User: How does an antibody grip a surface where acidic and basic side chains mingle with exposed hydrophobic ones? The site lies on the molybdopterin synthase sulfur carrier subunit from Xanthomonadales, and the binder is an Fv.

Target: MKVEILLFGALRDLQPEPWLEVEMPDAASVAGLREVLKHHAQGHWPALPQGLLDRCAFASDTTVLRDGDALPPGSVVAVLPPVSGG

Starting binder: VH: EVQLVESGGGLVQPKGSLKLSCAASGFIFSDRFMNWVRQAPGKGLEWVARIKSKEKSYATYYADSVKDRFTISRDDSQSMLYLQMNNLKTEDTAMYYCVRQVRIINMFSETVTLPYWGQGTLVTVSA VL: DIQMTQSTSSLSASLGDRVTISCRASQDIDKYLNWYQQKPDGTVKVLIYYASSLLSGVPSRFSGSGSGTDYSLTISNLEQEDIATYFCQQAKSDPFTFGGGTKLEIK

The two are predicted to dock like this:
């Protein structure tokens, strides 16, 4: 399955495009997506603070998604860093 | 769904000018990097130009074959991409495609691809 | 600019065959190589990205391999719908150049 990601806040400066497509296994979860982004960050986002992605919220439309939730097929997932940074 | 619809192609004489348009829908146009790719009759694909988003200062890039003759631009309020082509040559004869690029990743790989194409608009440069 | 060469411009094969299409870069592109399919009606799809990663929805009979300057696309068990022109494209550095294409025909 294919998931489109929009990066928000400070995440928008990590790469040239503030959006990307993630190729996931079928029926992938939000937890799986978080792990793909964490692995990608190790090689491509060296300025990202350790542990920040574990504190990011994932949202589709108006709904905040939980790690156990299935990724919505064909929709856009926003990745939102914590408001306080702390 | 992503839709890209090109228009403005036609017959033009050498040294003439033509402006191509691309109407975009089904995605947030203002955040995306957009490209023109062309295909001369019976030939392969040739990347022509790219324009980045407002956040990236609308930075533009051109193939050497069209540099200083073609200008890529965009109107984010109307979700439109443009290609102004000046001083046209017979070798500019091609189908011109509006193309949205994507950075794609999985667990172990990443790259930029060109997965979203319009139907194309034909430009013929002939005496 | 990085030049991409597909030495075979046209290929003819039978249904059920295994076909390999080659692509060579003028310099090391570190697997930043994509494969595109252009159908006879002009529609273009991405099949393979990063040399060997299959895009979701693409049939598993397509596979990609290679590294450095030499890359290939393999189609196993060739089907009628595979009639198309296949292009490689490097995504290592701008401009992201295409190969000249390999037209595949079923005999």
């Amino acid at each position: 399955m294919k998931v489109e990601i929009l990066l928000f806040g400070a995440l928008r400066d990590l790469q040239p495009e503030p959006w990307l497509e993630v190729e996931m296994p079928d029926a992938a979860s939000v937890a799986g997506l978080r792990e793909v982004l964490k692995h990608h960050a190790q090689g491509h986002w060296p300025a990202l603070p350790q542990g920040l992605l574990d504190r990011c919220a994932f949202a589709s439309d108006t709904t905040v998604l939980r790690d156990g939730d299935a990724l919505p097929p064909g929709s856009v997932v926003a990745v939102l860093p914590p408001v306080s940074g702390g | 769904e992503v839709q890209l619809v090109e228009s403005g192609g036609g017959l033009v004489q050498p040294k003439g000018s033509l402006k191509l348009s691309c109407a975009a829908s089904g995605f947030i146009f203002s955040d995306r990097f957009m490209n023109w790719v062309r295909q001369a009759p019976g030939k392969g694909l040739e990347w022509v130009a790219r324009i980045k988003s407002k956040e990236k200062s609308y930075a533009t890039y051109y193939a050497d074959s069209v540099k200083d003759r073609f200008t890529i631009s965009r109107d984010d309020s109307q979700s439109m991409l443009y290609l102004q082509m000046n001083n046209l040559k017979t070798e500019d004869t091609a189908m011109y495609y509006c193309v949205r690029q994507v950075r794609i990743i999985n667990m172990f790989s990443e790259t930029v691809t060109l997965p979203y194409w319009g139907q194309g608009t034909l430009v013929t440069v002939s005496a | 600019d990085i030049q991409m060469t597909q030495s075979t411009s046209s290929l003819s094969a039978s249904l059920g065959d295994r076909v390999t299409i080659s692509c060579r870069a003028s310099q090391d592109i570190d697997k930043y190589l994509n494969w595109y399919q252009q159908k006879p009606d002009g529609t273009v799809k991405v099949l393979i990205y990063y040399a060997s990663s299959l895009l979701s929805g693409v049939p598993s009979r397509f596979s990609g391999s290679g590294s450095g300057t030499d890359y290939s696309l393999t189609i196993s068990n060739l089907e009628q719908e595979d009639i198309a022109t296949y292009f490689c494209q490097q995504a290592k550095s701008d401009p992201f150049t295409f190969g000249g294409g390999t037209k595949l025909e079923i005999k």

Advisor: It has to accommodate the charges while covering nonpolar patches across strands, loops and helices. All structures and binding outcomes here are predicted rather than measured. Numbering runs sequentially along each chain. Binder residues are marked HC (heavy chain) or LC (light chain), and unmarked residues are the target's.

User: Is HC Arg100 to Glu, together with HC Val102 to Phe, bad news for binding?

Advisor: Yes, predicted binding suffers badly, and no reliable pose emerges. In the starting CDR-H3, HC Arg100 forms salt bridges with Glu4 and Glu21, while HC Val102 rests against Glu21. Charge repulsion and crowding are both plausible, but this mutant cannot separate them.

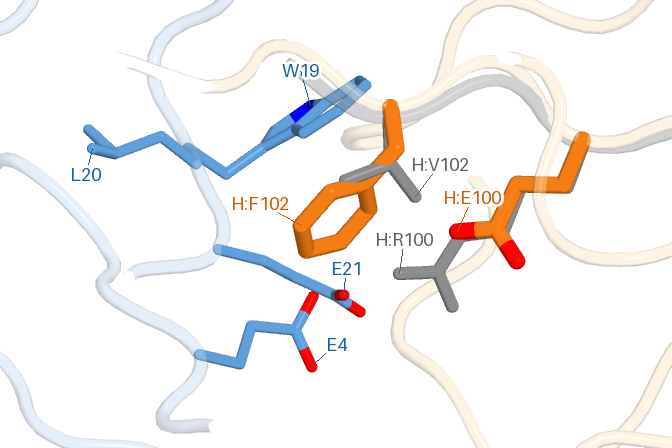
HC Arg100 to Glu and HC Val102 to Phe, overlaid on the earlier pose near Glu4, Trp19 and Glu21, with old side chains gray, new ones orange and target residues blue. Here and below, any dashes link polar atoms that lie close in one sampled model; the text follows the consensus of the predictions, so the two can differ.

User: Does HC Ile105 to Pro weaken or strengthen binding?

Advisor: It weakens predicted binding greatly, leaving no dependable pose. This CDR-H3 isoleucine nestles among Leu20, Val22, Val36 and His40, and its backbone hydrogen-bonds to the backbone of Glu21 and Glu23. Proline lacks an amide hydrogen, so it probably disrupts that strand pairing.

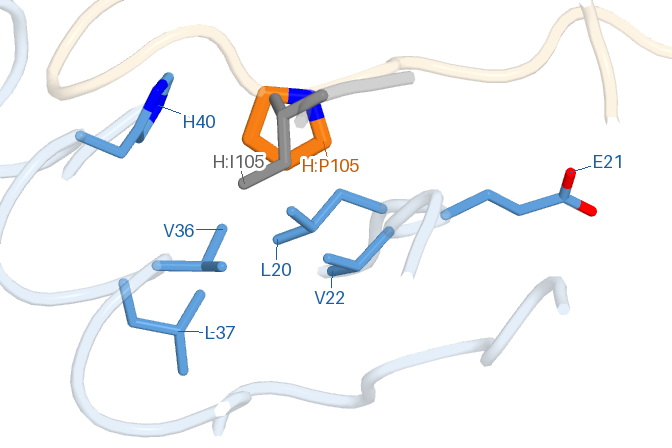
HC Ile105 to Pro, overlaid on the earlier pose near Leu20, Val22 and His40.

User: Does HC Ile105 to Val, with LC Tyr49 to Gln, make a better or a worse binder?

Advisor: A far worse one in the prediction, with no settled pose. Valine offers the hydrophobic patch less surface, and glutamine removes a framework ring that lies against Glu23. Either could be responsible.

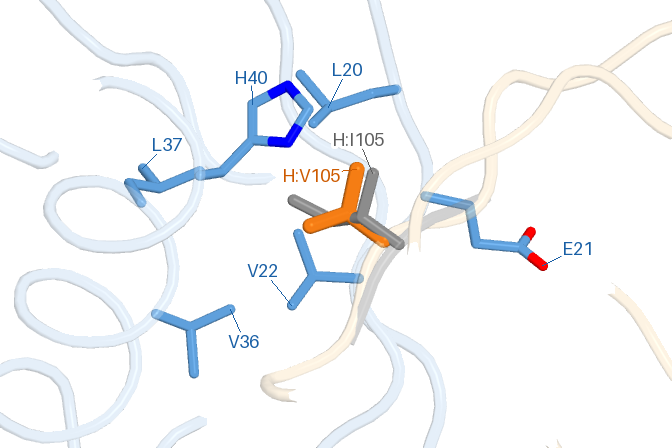
HC Ile105 to Val near Leu20, Val22 and His40.

User: Is HC Ile105 to Phe, plus LC Leu54 to Tyr, bad news?

Advisor: Yes, computed binding falls steeply, and the pose is uncertain. LC Leu54 in CDR-L2 only grazes Glu23, so I suspect the ring fits poorly in isoleucine's place, though neither mutation is isolated.

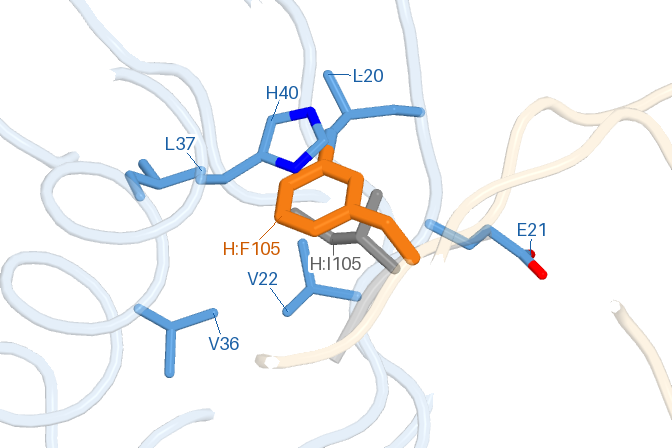
HC Ile105 to Phe near Leu20, Val22 and His40.

User: Does HC Pro115 to Lys weaken or strengthen binding?

Advisor: It strengthens predicted binding, so this becomes the best design so far. The CDR-H3 proline has no lasting target contact, whereas lysine lies along Glu21 and forms a salt bridge with it. HC Tyr116 also gains a hydrogen bond to Lys2. These gains apparently outweigh the new charge's closeness to Lys2 and HC Ile104's lost contacts with Glu21 and Glu23.

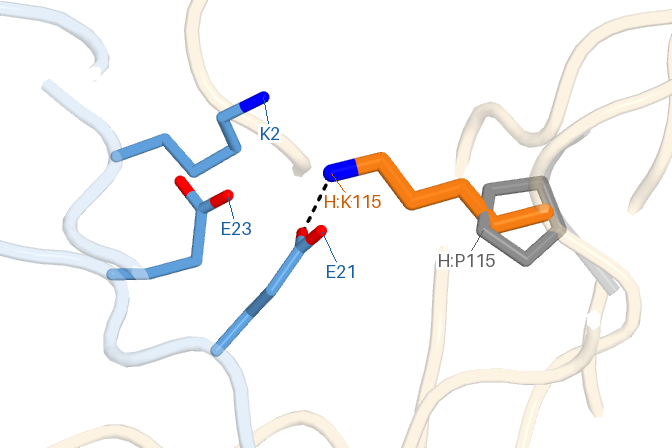
HC Pro115 to Lys near Lys2, Glu21 and Glu23.

User: Building on that, is the binder better or worse with HC Asp31 to Lys?

Advisor: Worse, by prediction. The CDR-H1 aspartate forms a salt bridge with Arg12. Lysine keeps the backbone hydrogen bond to Trp19 and touches Pro18, but that bridge goes, as does the one from HC Glu55. Arg12 seems to want acidic neighbors.

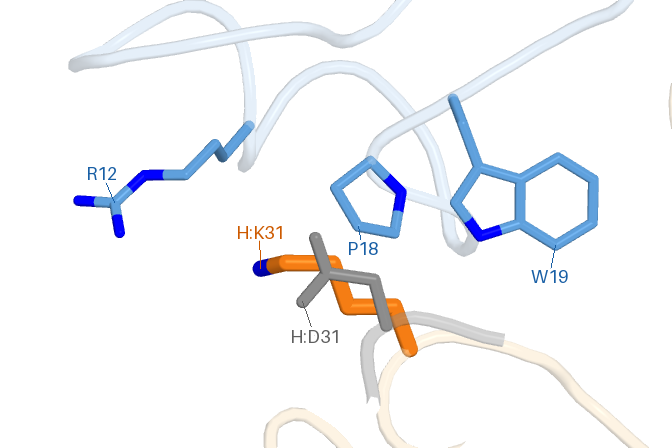
HC Asp31 to Lys near Arg12, Pro18 and Trp19.

User: Is HC Ile105 to Ala bad news?

Advisor: Yes, modelled binding suffers heavily. Alanine preserves the backbone bonds to Glu21 and Glu23 and still touches Leu20, but no longer reaches Val22 or His40. Strand pairing alone appears insufficient without a side chain that fills the patch.

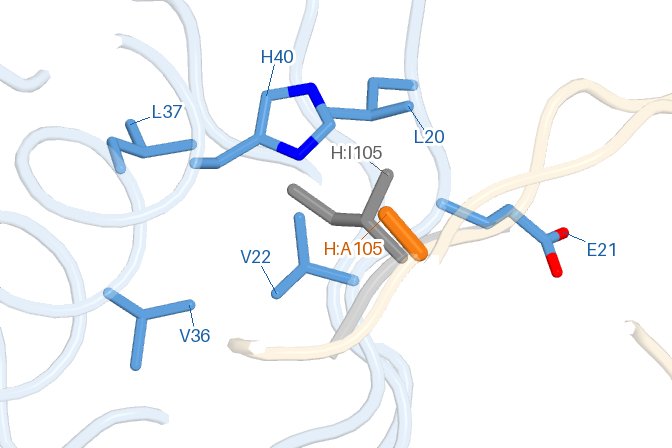
HC Ile105 to Ala near Leu20, Val22 and His40.

User: Does LC Leu55 to Asn weaken or strengthen binding?

Advisor: It weakens it in the model. Both side chains only brush Glu23, but neighboring LC Ser56 loses its Met1 contact and a hydrogen bond to Glu23, and HC Asp31 loses its bridge to Arg12. Leucine may help position CDR-L2.

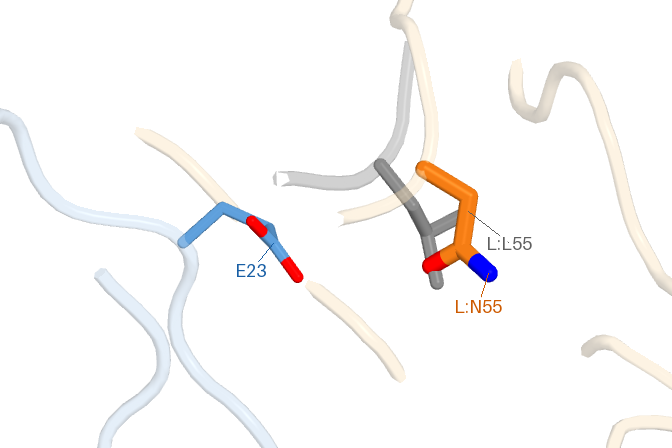
LC Leu55 to Asn near Glu23.

User: Does HC Glu55 to Ala give a better or a worse binder?

Advisor: A worse one is predicted. This CDR-H2 glutamate forms a salt bridge with Arg12, while alanine makes no persistent contact. HC Met107 picks up Glu35, but that apparently cannot replace the charge pair.

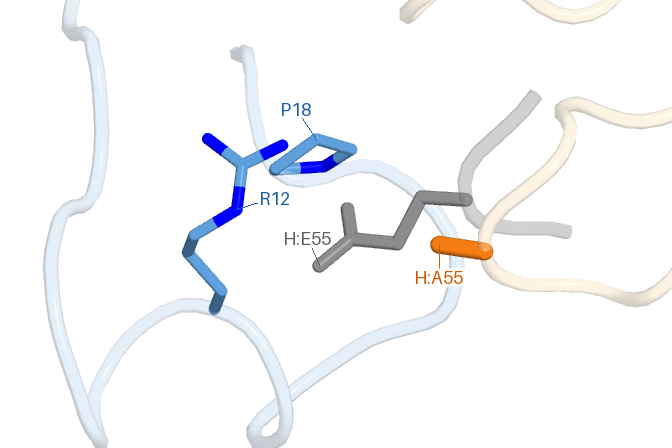
HC Glu55 to Ala near Arg12 and Pro18.

User: Is LC Leu55 to His bad news?

Advisor: Yes, expected binding drops. Histidine skims Glu21 as well as Glu23, yet LC Ser56 again loses Met1. As with asparagine, a more polar residue may support the loop less well than leucine.

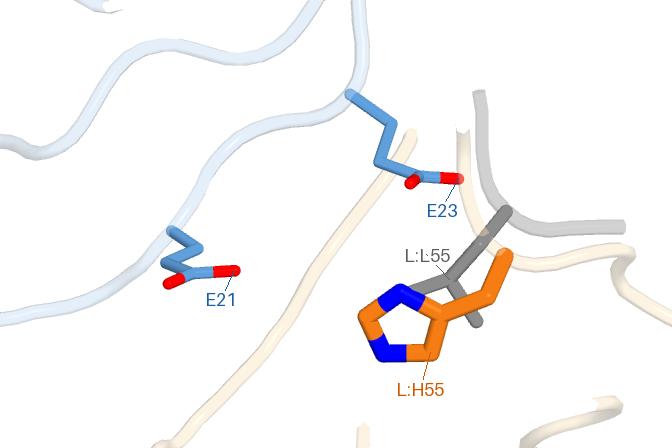
LC Leu55 to His near Glu21 and Glu23.

User: Does HC Val102 to Tyr weaken or strengthen binding?

Advisor: It weakens computed binding sharply, and no trustworthy pose remains. Valine sits against Glu21, where a large ring probably has no room. That would also fit the earlier mutant carrying phenylalanine here.

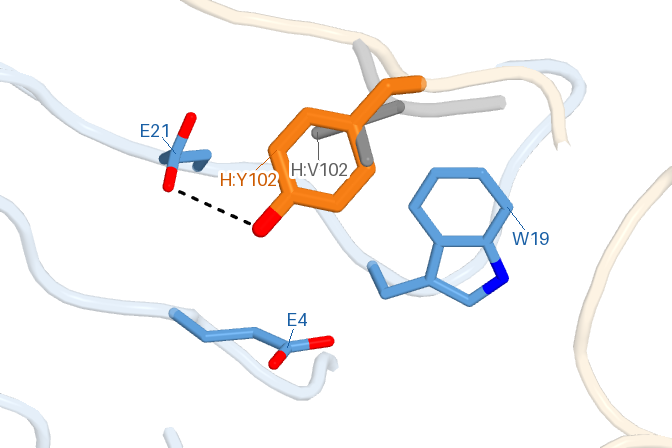
HC Val102 to Tyr near Glu4, Trp19 and Glu21.

User: Is the binder better or worse with HC Asn106 to Arg?

Advisor: Much worse, according to the prediction. Both residues make only glancing contact with Glu23 and Val36, so the contacts don't explain the drop. Asparagine might help shape CDR-H3.

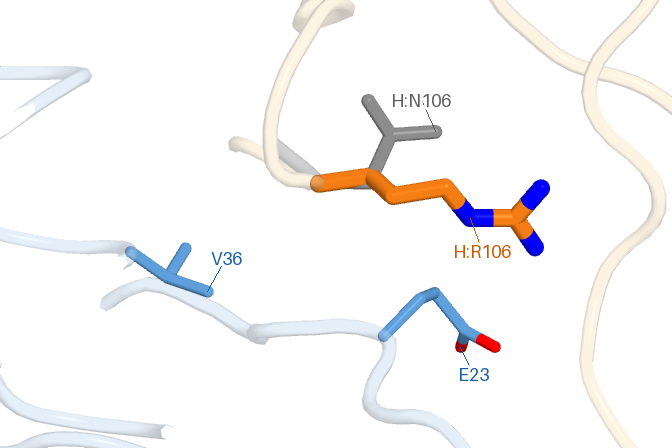
HC Asn106 to Arg near Glu23 and Val36.

User: Is HC Arg32 to Asn bad news?

Advisor: No, good news: predicted binding rises greatly, making this the best design so far. Asparagine gives up this CDR-H1 position's salt bridge to Glu4 but stays against Trp19. HC Arg100 now meets Trp19 and HC Asp31 meets Pro18, although HC Gln101 loses its hydrogen bond to Glu17. Perhaps two arginines crowd the area around Glu4, and removing one lets the loops settle.

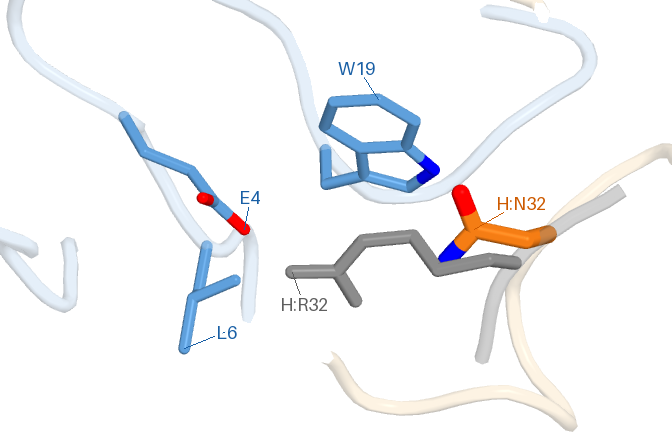
HC Arg32 to Asn near Glu4, Leu6 and Trp19.

User: On that background, does HC Val102 to Ala with HC Glu110 to Ser weaken or strengthen binding?

Advisor: The pair strengthens modelled binding and is carried forward as the best design so far. Alanine keeps valine's contacts with Trp19 and Glu21, while serine keeps His44 but lets go of His40. The backbone of CDR-H3 gains hydrogen bonds, from HC Asn106 and HC Met107 to His40 and from HC Phe108 to His44. Those from HC Met107 to His39 and HC Asp31 to Trp19 disappear. Smaller side chains may let the loop seat against the helix, but neither mutation can be credited alone.

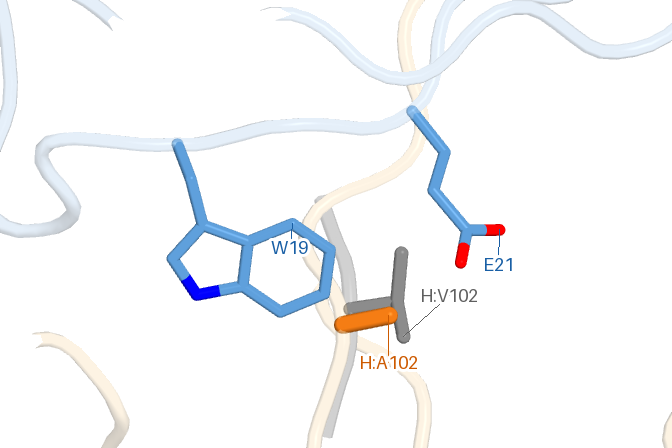
HC Val102 to Ala near Trp19 and Glu21.

User: Does HC Phe33 to Tyr make a better or a worse binder?

Advisor: A worse one, as computed. Both CDR-H1 rings lie against Pro16 and Glu17, and tyrosine even adds a hydrogen bond to the Pro16 backbone. However, HC Ala102 loses Trp19. The contacts don't clearly explain the result, though partly burying a hydroxyl can cost more than its bond returns.

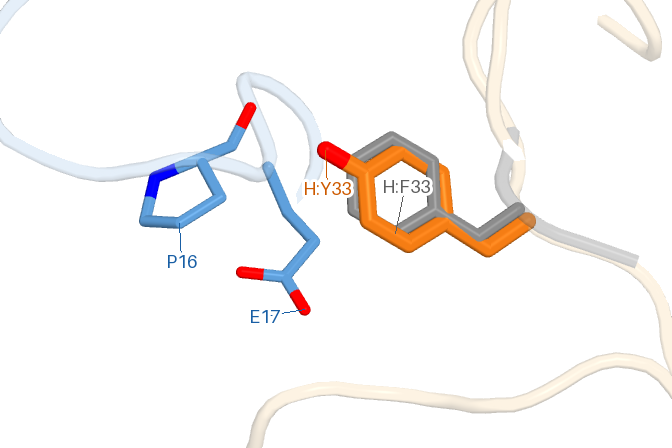
HC Phe33 to Tyr near Pro16 and Glu17.

User: Is HC Arg100 to Ser bad news?

Advisor: Yes, predicted binding suffers severely. Arginine bridges to Glu4 and leans on Trp19, while serine holds neither. The backbone bonds from CDR-H3 to His40 and His44 vanish too, suggesting that this arginine steadies the whole loop.

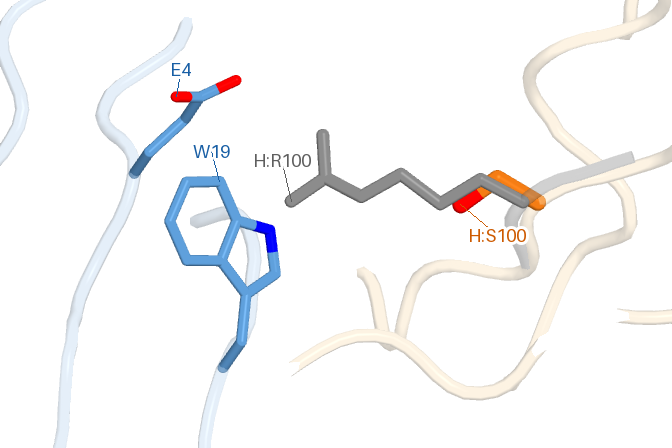
HC Arg100 to Ser near Glu4 and Trp19.

User: Which design comes out best overall?

Advisor: The one combining HC Arg32 to Asn, HC Val102 to Ala, HC Glu110 to Ser and HC Pro115 to Lys. It is predicted to bind far better than the start, with a confidently modelled interface.

Final binder: VH: EVQLVESGGGLVQPKGSLKLSCAASGFIFSDNFMNWVRQAPGKGLEWVARIKSKEKSYATYYADSVKDRFTISRDDSQSMLYLQMNNLKTEDTAMYYCVRQARIINMFSSTVTLKYWGQGTLVTVSA VL: DIQMTQSTSSLSASLGDRVTISCRASQDIDKYLNWYQQKPDGTVKVLIYYASSLLSGVPSRFSGSGSGTDYSLTISNLEQEDIATYFCQQAKSDPFTFGGGTKLEIK

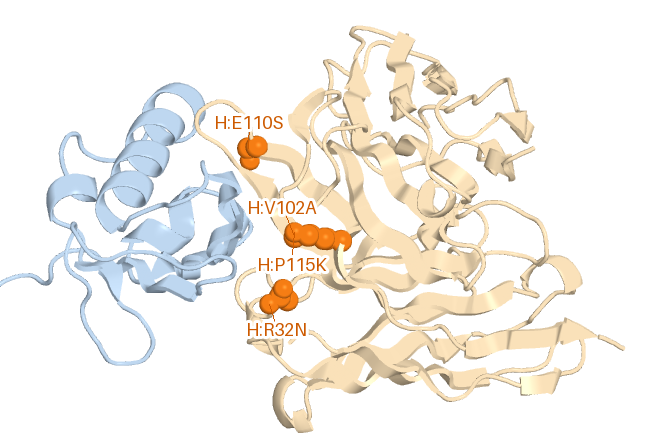
The whole final complex, with the target pale blue, the binder pale orange and side chains that differ from the start as orange spheres.

User: So what does this target want from a binder?

Advisor: The predictions favor a CDR-H3 that pairs its backbone with the strand at Glu21 and Glu23, while HC Ile105 fills the patch formed by Leu20, Val22 and His40. They favor matched charges: HC Arg100 for Glu4, HC Lys115 for Glu21, and HC Asp31 and HC Glu55 for Arg12. Near Trp19, neutral asparagine at HC 32 is preferred to a second arginine, and small residues at HC 102 and HC 110 do well together.

They also favor keeping HC Phe33 without a hydroxyl, leucine at LC 55 and asparagine at HC 106. Avoid rings at HC 102, proline or alanine at HC 105, and removing the charges that face Arg12 or the arginine at HC 100.